Target, bacterial acyl carrier protein: MNRDAIFDVLVGHTREILPELGDRQIRSEDRLADLGANSVDRAEIVMLTLESLSLRLPLVETSGPNNLGELADLLHARLQHA

Starting antibody Fv, with heavy (HC) and light (LC) chains each numbered sequentially: VH: QVQLQESGPGLVKPSETLSLTCTVSGFSISYAYLHWVRQAPGKGLEWLGVIDGDGKTIYNTPFTSRLTISVDTSKNQFSLKLSSVTAADTAVYYCARRSHIPGEHWGQGTLVTVSS VL: EIVLTQSPDFQSVTPKEKVTITCRASQSVGFRLHWYQQKPDQSPKLLIKHASTLESGIPSRFSGSGSGTDFTLTINSLEAEDAATYYCQQNYTDLATFGQGTKLEIK

This is the structural model for those sequences.
């Protein structure tokens, strides 16, 4: 699965958890906190994304990225080594 | 299929520790954001707390001194311990996995009675 | 703590009627308000998530609306099996809370 496909999965779960986003365009530079996610929301979005990717990764290892694009890059890199 | 099942003693003496286990099947606990909720007889739902796959917990404020939620990934289980119980802790206890696809999953609940 | 206050506490209803239940939050919860149905001796069942999104498998006679502090659950044509207690729940903060419940009974 390429990075852009992973980003689309991540965005899909973000919209499920934060339906108030509506039609707002979600971009690589967007931060989940700036989109309105609290810490529970972020954890759930990441867990749903990991499940969708069948990727076993502790949540603490997903805390480094500053935006959705960097998170997709991290998940892509981890899928290459899975 | 996803299933959750609560287990533990149905009767606990006052001042002792209430201990329950939620056994999970159909998913890895590593992907789980797991909740405990209780309901006193004839009363409403009360959220107790949540644990993530890394073992990080958030407890409802009244329970922070008495409640421990933990996870055992080798058994695909998580647990609840509530210390120093009184009759006010008599309730049906539910474990639940929050999921948006295909939906939220709850255990069937287990009644715990606190009585001498 | 965000307090959710439901209205009414209890309502006796006739099949085929439109039923409206409200939930008011003590502060804004955005769209982070969810509705549960609980029948006697059963676990709660999620009906509506994020104020207005119908959960998969839930009949279309159920709908939700609102945002911020004022939310409504509507049953457009009540069926006998809809007799239950209904709870709103918020997860805007990390400390989730439930409303006190609204019990619907069939006349």
């Amino acid at each position: 699965m390429n990075r852009d496909a992973i980003f689309d999965v991540l965005v899909g779960h973000t919209r499920e958890i934060l339906p108030e986003l509506g039609d707002r365009q979600i971009r690589s530079e967007d931060r989940l906190a700036d989109l309105g996610a609290n810490s529970v929301d972020r954890a759930e979005i990441v867990m749903l994304t990991l499940e969708s990717l069948s990727l076993r990764l502790p949540l603490v290892e997903t805390s480094g990225p500053n935006n959705l694009g960097e998170l997709a890059d991290l998940l892509h890199a981890r899928l290459q080594h899975a | 299929q996803v299933q959750l099942q609560e287990s533990g003693p149905g009767l606990v003496k006052p001042s002792e520790t209430l201990s329950l286990t939620c056994t999970v099947s159909g998913f890895s606990i590593s992907y789980a954001y797991l909740h405990w909720v209780r309901q006193a007889p004839g009363k409403g739902l009360e959220w107790l707390g949540v644990i993530d796959g890394d073992g990080k917990t958030i407890y409802n404020t009244p329970f922070t001194s008495r409640l421990t939620i933990s996870v055992d990934t080798s058994k695909n289980q998580f647990s609840l311990k509530l210390s120093s119980v009184t009759a006010a802790d008599t309730a049906v206890y539910y474990c639940a996995r929050r999921s948006h696809i295909p939906g939220e999953h709850w255990g069937q609940g287990t009644l715990v009675t606190v009585s001498s | 703590e965000i307090v959710l206050t439901q209205s009414p506490d209890f309502q006796s209803v006739t099949p085929k009627e439109k039923v409206t239940i409200t939930c008011r939050a003590s502060q804004s919860v955005g769209f982070r308000l969810h509705w549960y149905q609980q029948k006697p001796d059963q676990s709660p069942k999620l009906l509506i998530k994020h104020a207005s999104t119908l959960e998969s498998g839930i009949p279309s006679r159920f709908s939700g609306s609102g945002s911020g502090t004022d939310f409504t659950l509507t049953i457009n044509s009540l069926e006998a099996e809809d007799a239950a207690t209904y709870y709103c729940q918020q997860n805007y903060t990390d400390l989730a809370t439930f409303g006190q419940g609204t019990k619907l009974e069939i006349k």

All structures and binding changes here were predicted computationally, not observed experimentally.

## Round 1: HC Tyr31Leu

HC Tyr31Leu replaced a CDR-H1 ring with a smaller aliphatic side chain. The tyrosine's contacts were unknown, because the starting design could not be placed reliably on the target. What followed for predicted binding was impairment. The variant's placement was also uncertain, so contacts could not explain the loss.

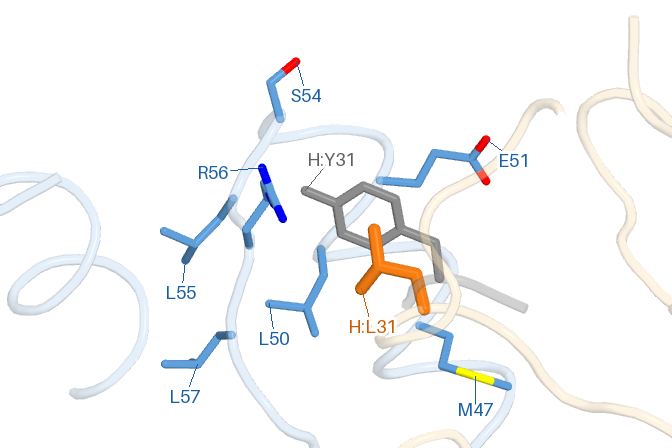
HC Tyr31Leu, with the old side chain gray, the new one orange, and target residues including Met47, Leu50 and Leu57 blue. Each close-up shows one of several predicted models, with close polar atoms joined by dashes; the text follows the consensus of the predictions, so the two can differ.

## Round 2: HC Asp54Leu

HC Asp54Leu removed a negative charge with unknown partners from CDR-H2. In summary, it was a predicted setback. No dependable binding geometry emerged to show why.

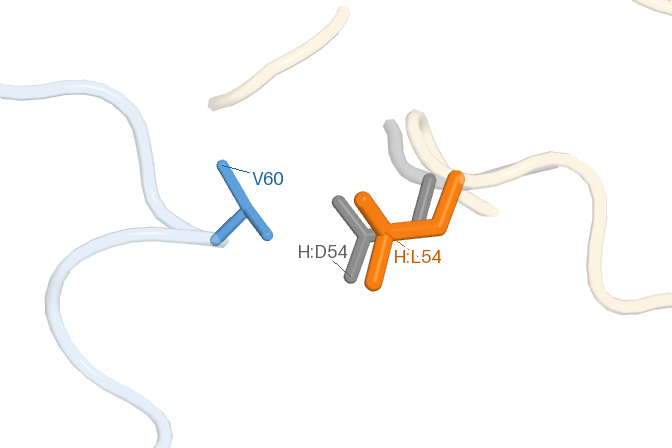
HC Asp54Leu near target Val60, with the old binder overlaid on the new pose.

## Round 3: LC Arg32Tyr

LC Arg32Tyr exchanged a CDR-L1 arginine, its contacts unresolved, for a neutral ring. This form was modelled to grip the target less tightly. Its position stayed uncertain, though the lost charge may have mattered.

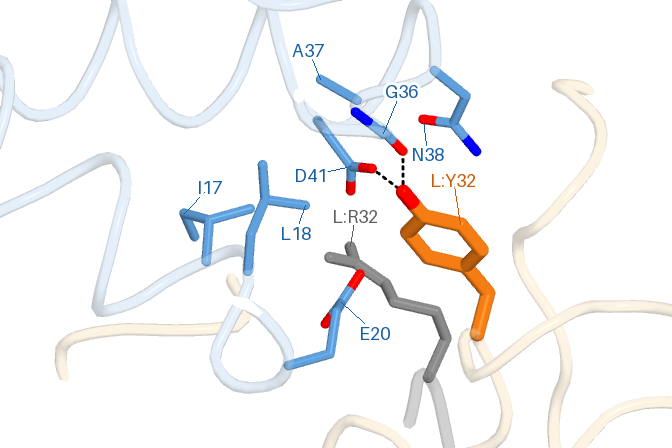
LC Arg32Tyr with target residues including Glu20 and Asp41.

## Round 4: HC Tyr33Asp

HC Tyr33Asp put a short acid in place of a CDR-H1 tyrosine with no assignable contacts. Predicted affinity fell relative to the starting design. The complex was too uncertain to supply a reason.

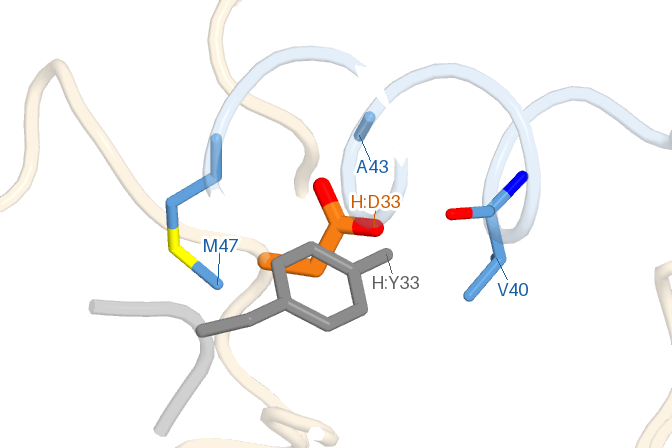
HC Tyr33Asp with target Val40, Ala43 and Met47.

## Round 5: HC Asp54Val

HC Asp54Val gave CDR-H2 a small, branched hydrophobe in place of the aspartate, whose partners remained unknown. The variant showed reduced predicted binding. No trustworthy contacts emerged, but the losses with both leucine and valine suggested a preference for a polar or acidic group.

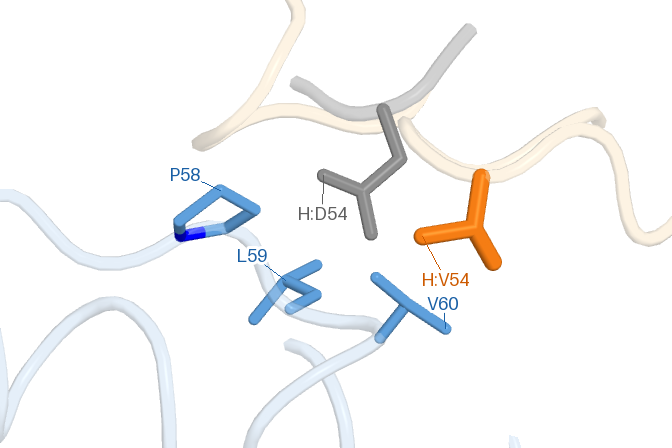
HC Asp54Val with target Pro58, Leu59 and Val60.

## Round 6: LC Arg32Phe

LC Arg32Phe replaced the arginine, still without defined contacts, with a nonpolar ring. Binding was expected to decrease. The geometry remained unresolved, but phenylalanine and tyrosine may both have lacked a needed charge or reach.

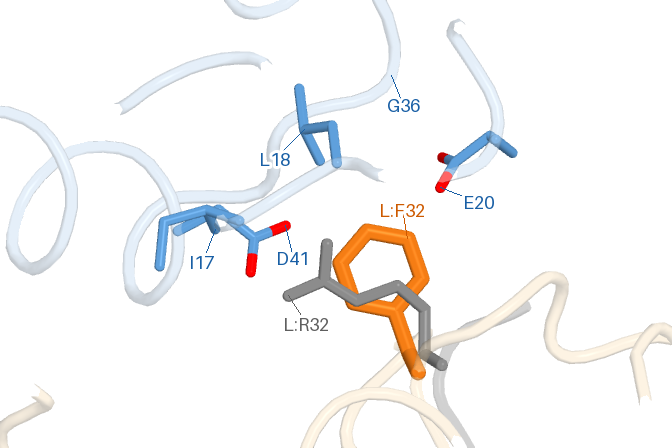
LC Arg32Phe with target residues including Glu20, Gly36 and Asp41.

## Round 7: LC Asp94Gly

LC Asp94Gly removed a CDR-L3 side chain whose contacts were undetermined. The computed effect on binding was impairment. There was no reliable structure to explain it, and the starting sequence remained the best design so far.

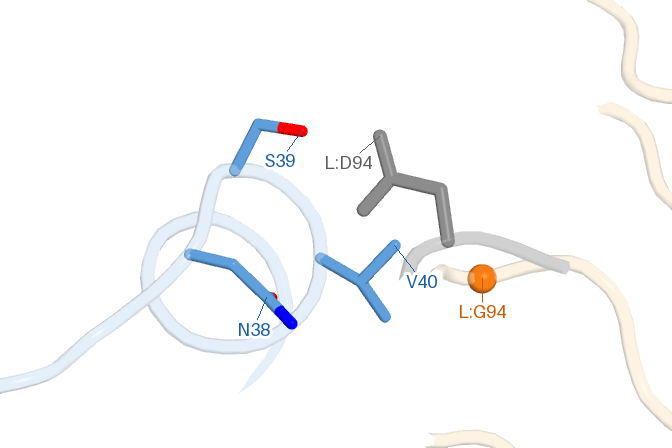
LC Asp94Gly with target Asn38, Ser39 and Val40.

## Round 8: HC Ile101Gly and LC Phe31Lys

HC Ile101Gly in CDR-H3 and LC Phe31Lys in CDR-L1 replaced two bulky hydrophobes, neither with established contacts. Together they were a large predicted improvement, and both were carried forward.

The binder now had a credible position on the target. HC Gly101 grazed target Glu16 and Ile17, while LC Lys31 made no persistent contact. Glycine may have relieved crowding or let CDR-H3 bend into place, but neither substitution was tested alone, so the credit belonged to the pair.

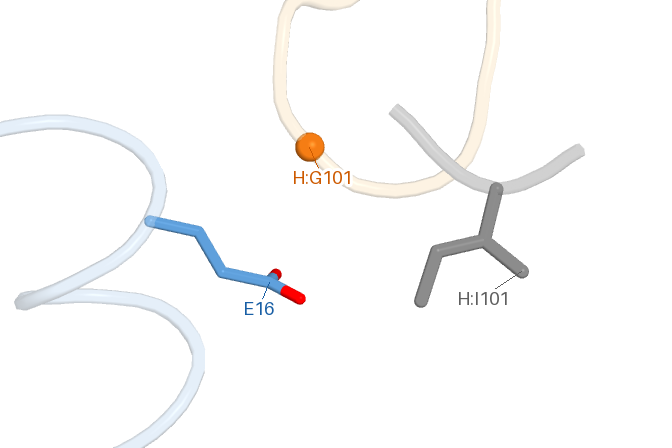
HC Ile101Gly near target Glu16, with the old binder overlaid on the new pose.

## Round 9: HC Ser99Gly

HC Ser99Gly removed a CDR-H3 serine that hydrogen-bonded to target Glu44. This form was predicted to grip far less tightly, and it could no longer be placed reliably. Losing the bond while adding backbone flexibility probably unsettled the loop.

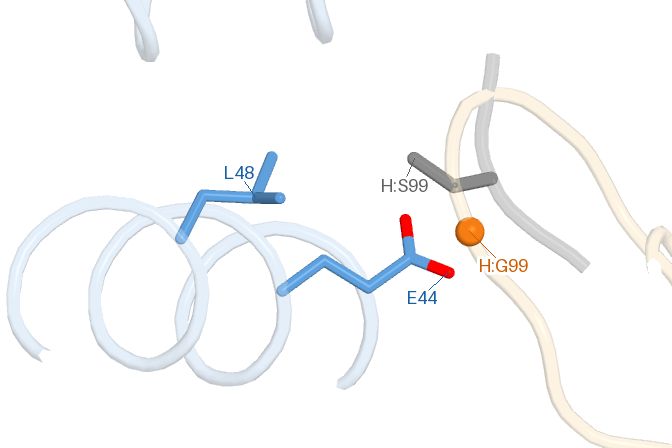
HC Ser99Gly with target Glu44 and Leu48.

## Round 10: LC Lys31Leu

LC Lys31Leu replaced the recently added lysine, which had no lasting hold on the target. Predicted affinity rose relative to the best design so far, and the leucine was kept.

It packed against target Pro19 and Glu20, and its backbone hydrogen-bonded to that glutamate. A compact hydrophobe probably fitted the proline ring and the glutamate's carbon stem better than a mobile lysine, despite the nearby negative charge.

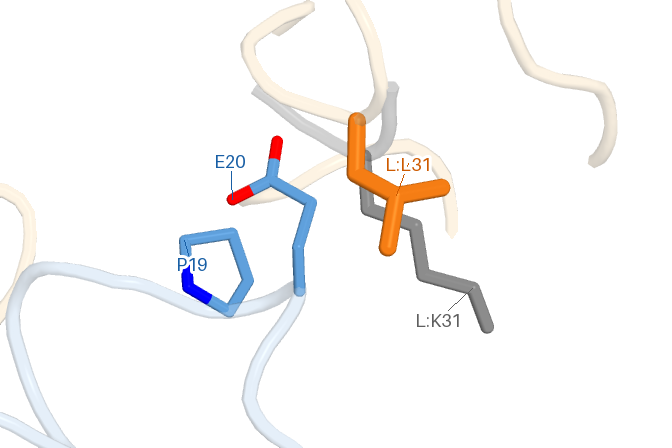
LC Lys31Leu with target Pro19 and Glu20.

## Round 11: HC Gly53Val and LC Tyr92Leu

HC Gly53Val enlarged a CDR-H2 residue that brushed target Met47 and Leu59, while LC Tyr92Leu changed a CDR-L3 residue whose backbone hydrogen-bonded to target Asn38. The variant showed greatly reduced predicted binding, and neither substitution was kept.

LC Leu92 preserved the backbone bond, and HC Val53 only skimmed target Val60. Elsewhere, HC Tyr31 lost its packing against target Leu50 and Glu51 and its bond to the target Leu55 backbone, settling instead against target Leu57 and Pro58. LC His50 gained contact with target Ile17. Valine may have displaced the heavy-chain loops, although the two substitutions' effects could not be separated.

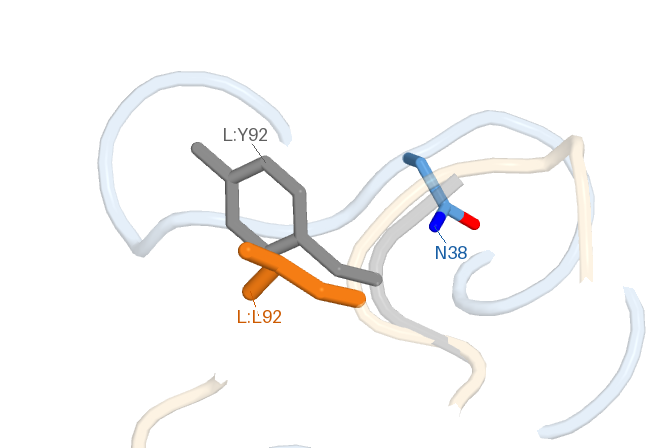
LC Tyr92Leu with target Asn38.

## Round 12: HC Tyr33Leu

HC Tyr33Leu replaced a ring that lay against target Val40, Ala43, Glu44 and Met47. Binding was expected to increase greatly, and this became the best design so far.

Leucine retained all those partners except target Ala43. Since aspartate had fared worse than tyrosine in the starting background, this largely nonpolar helix face seemed to favor a side chain that was compact but still hydrophobic.

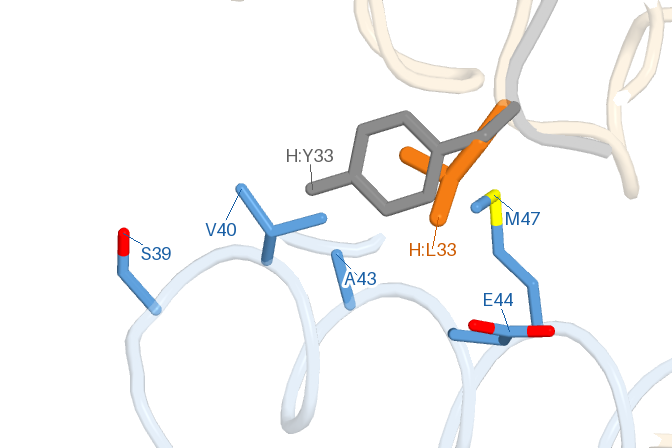
HC Tyr33Leu with target residues including Val40, Glu44 and Met47.

## Round 13: LC Arg32Asn

LC Arg32Asn shortened and neutralized a residue that now packed against target Pro19 and Glu20 and formed a salt bridge with target Asp41. What followed for predicted binding was severe impairment. Asparagine made only glancing contact with target Ile17 and Pro19, so the likely cost was the loss of both bridge and packing.

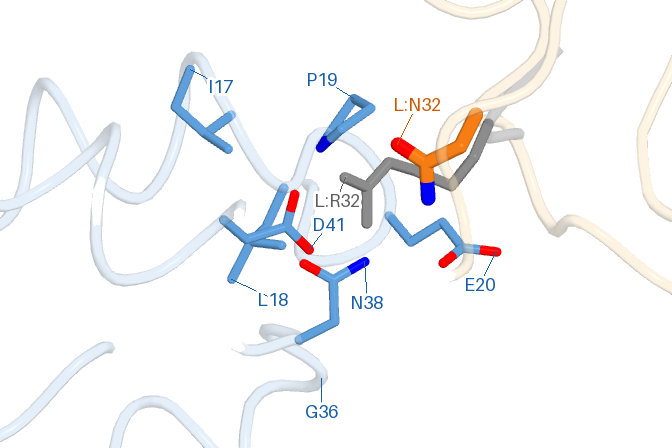
LC Arg32Asn with target residues including Pro19, Glu20 and Asp41.

## Round 14: LC Arg32Tyr

LC Arg32Tyr was repeated in the current background, where arginine engaged target Pro19, Glu20 and Asp41. It amounted to a predicted setback. Tyrosine rested against target Pro19 but formed no salt bridge. That remaining packing may explain why it cost less than asparagine.

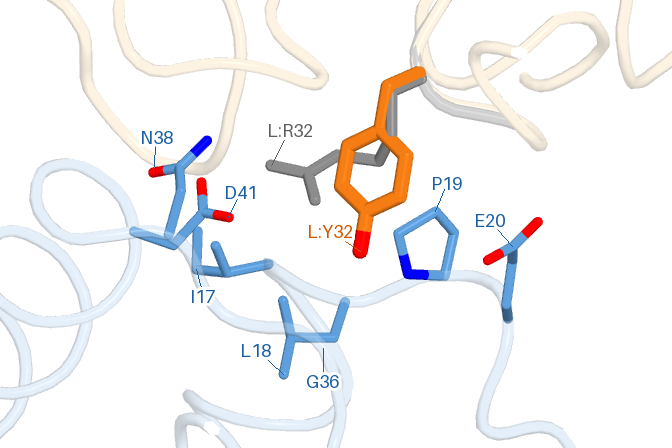
LC Arg32Tyr with target residues including Pro19, Glu20 and Asp41.

## Round 15: HC Gly103Leu

HC Gly103Leu added a side chain at a CDR-H3 position with no consistent target contact. This form was modelled to grip more tightly and was carried forward. Leucine also lacked a regular partner on the target, so contacts did not explain the gain. It may have steadied the loop.

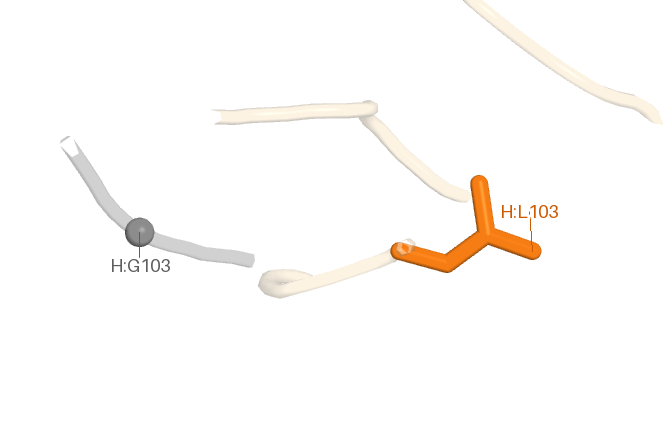
HC Gly103Leu, with the old binder overlaid on the new pose and no target residue close enough to draw.

## Round 16: HC Asp52Arg

HC Asp52Arg reversed the charge of a CDR-H2 residue lying against target Leu59. Predicted affinity stayed about level, and aspartate was retained.

Arginine packed against target Ala43, and HC Tyr31 picked up target Leu59. Meanwhile, HC Asp54 lost its contact with target Pro58 and its hydrogen bonds to the backbone of target Leu59 and Val60. The gains and losses plausibly cancelled.

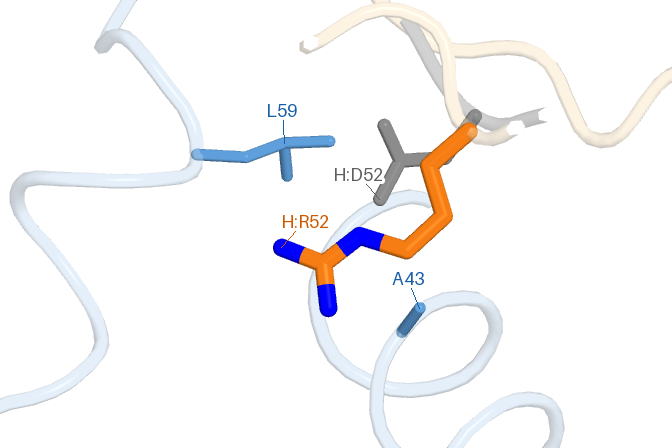
HC Asp52Arg with target Ala43 and Leu59.

## Round 17: LC Gly30Ala

LC Gly30Ala added a methyl group to a CDR-L1 residue that only just reached target Glu20. The variant showed essentially unchanged predicted binding and was not kept. Alanine packed against that glutamate, but LC Leu31 lost its backbone bond to it, perhaps an even trade.

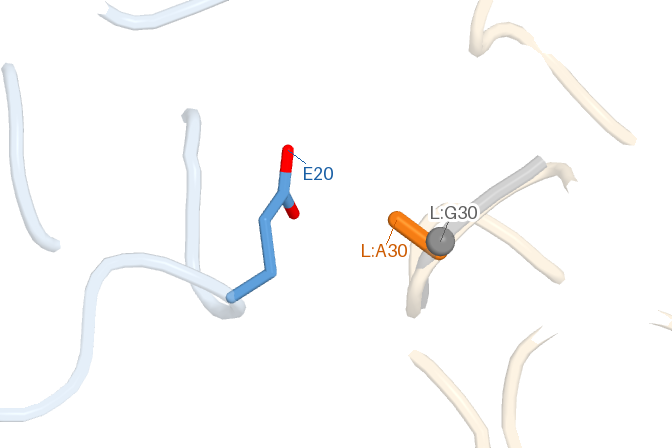
LC Gly30Ala with target Glu20.

## The best design overall

The round 15 design ranked highest, with predicted binding far better than the start. It carried HC Tyr33Leu, HC Ile101Gly, HC Gly103Leu and LC Phe31Leu, the last by way of lysine.

Final sequence: VH: QVQLQESGPGLVKPSETLSLTCTVSGFSISYALLHWVRQAPGKGLEWLGVIDGDGKTIYNTPFTSRLTISVDTSKNQFSLKLSSVTAADTAVYYCARRSHGPLEHWGQGTLVTVSS VL: EIVLTQSPDFQSVTPKEKVTITCRASQSVGLRLHWYQQKPDQSPKLLIKHASTLESGIPSRFSGSGSGTDFTLTINSLEAEDAATYYCQQNYTDLATFGQGTKLEIK

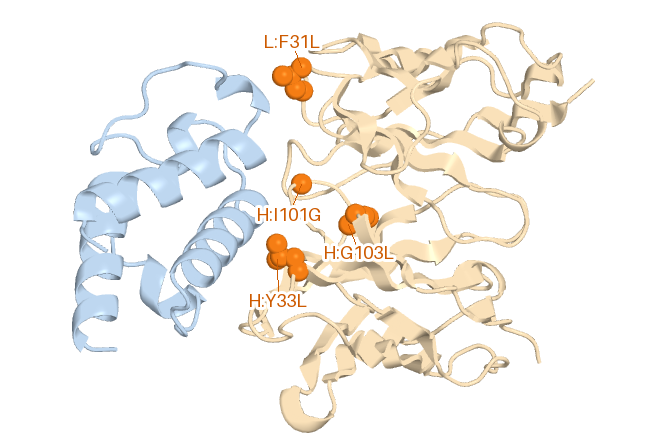
The final complex, with the target pale blue, the binder pale orange and side chains that differ from the start as orange spheres.

## What this target wants

The predictions favored positive charges and hydrogen-bond donors facing the target's acids. LC Arg32 formed salt bridges with target Glu20 and Asp41, as HC Arg98 did with target Asp41 and Glu44. The backbones of HC His100 and Gly101 also bonded to target Glu44. In the same loop, serine at HC 99 and leucine at HC 103 both ranked above glycine.

On nonpolar patches, they favored leucine: at HC 33 against target Val40, and at LC 31 against target Pro19. HC Tyr31 covered target Met47 and Leu50 while bonding to the target Leu57 backbone.

Polar anchors completed the modelled interface. HC Asp54 bonded to the backbone of target Leu59 and Val60, LC Asp94 to target Ser39, and the backbone of LC 91 to 93 to target Asn38.

The predictions argued against neutral residues at LC 32, hydrophobes at HC 54, aspartate at HC 33, leucine at HC 31, glycine at HC 99 or LC 94, and combining HC Gly53Val with LC Tyr92Leu.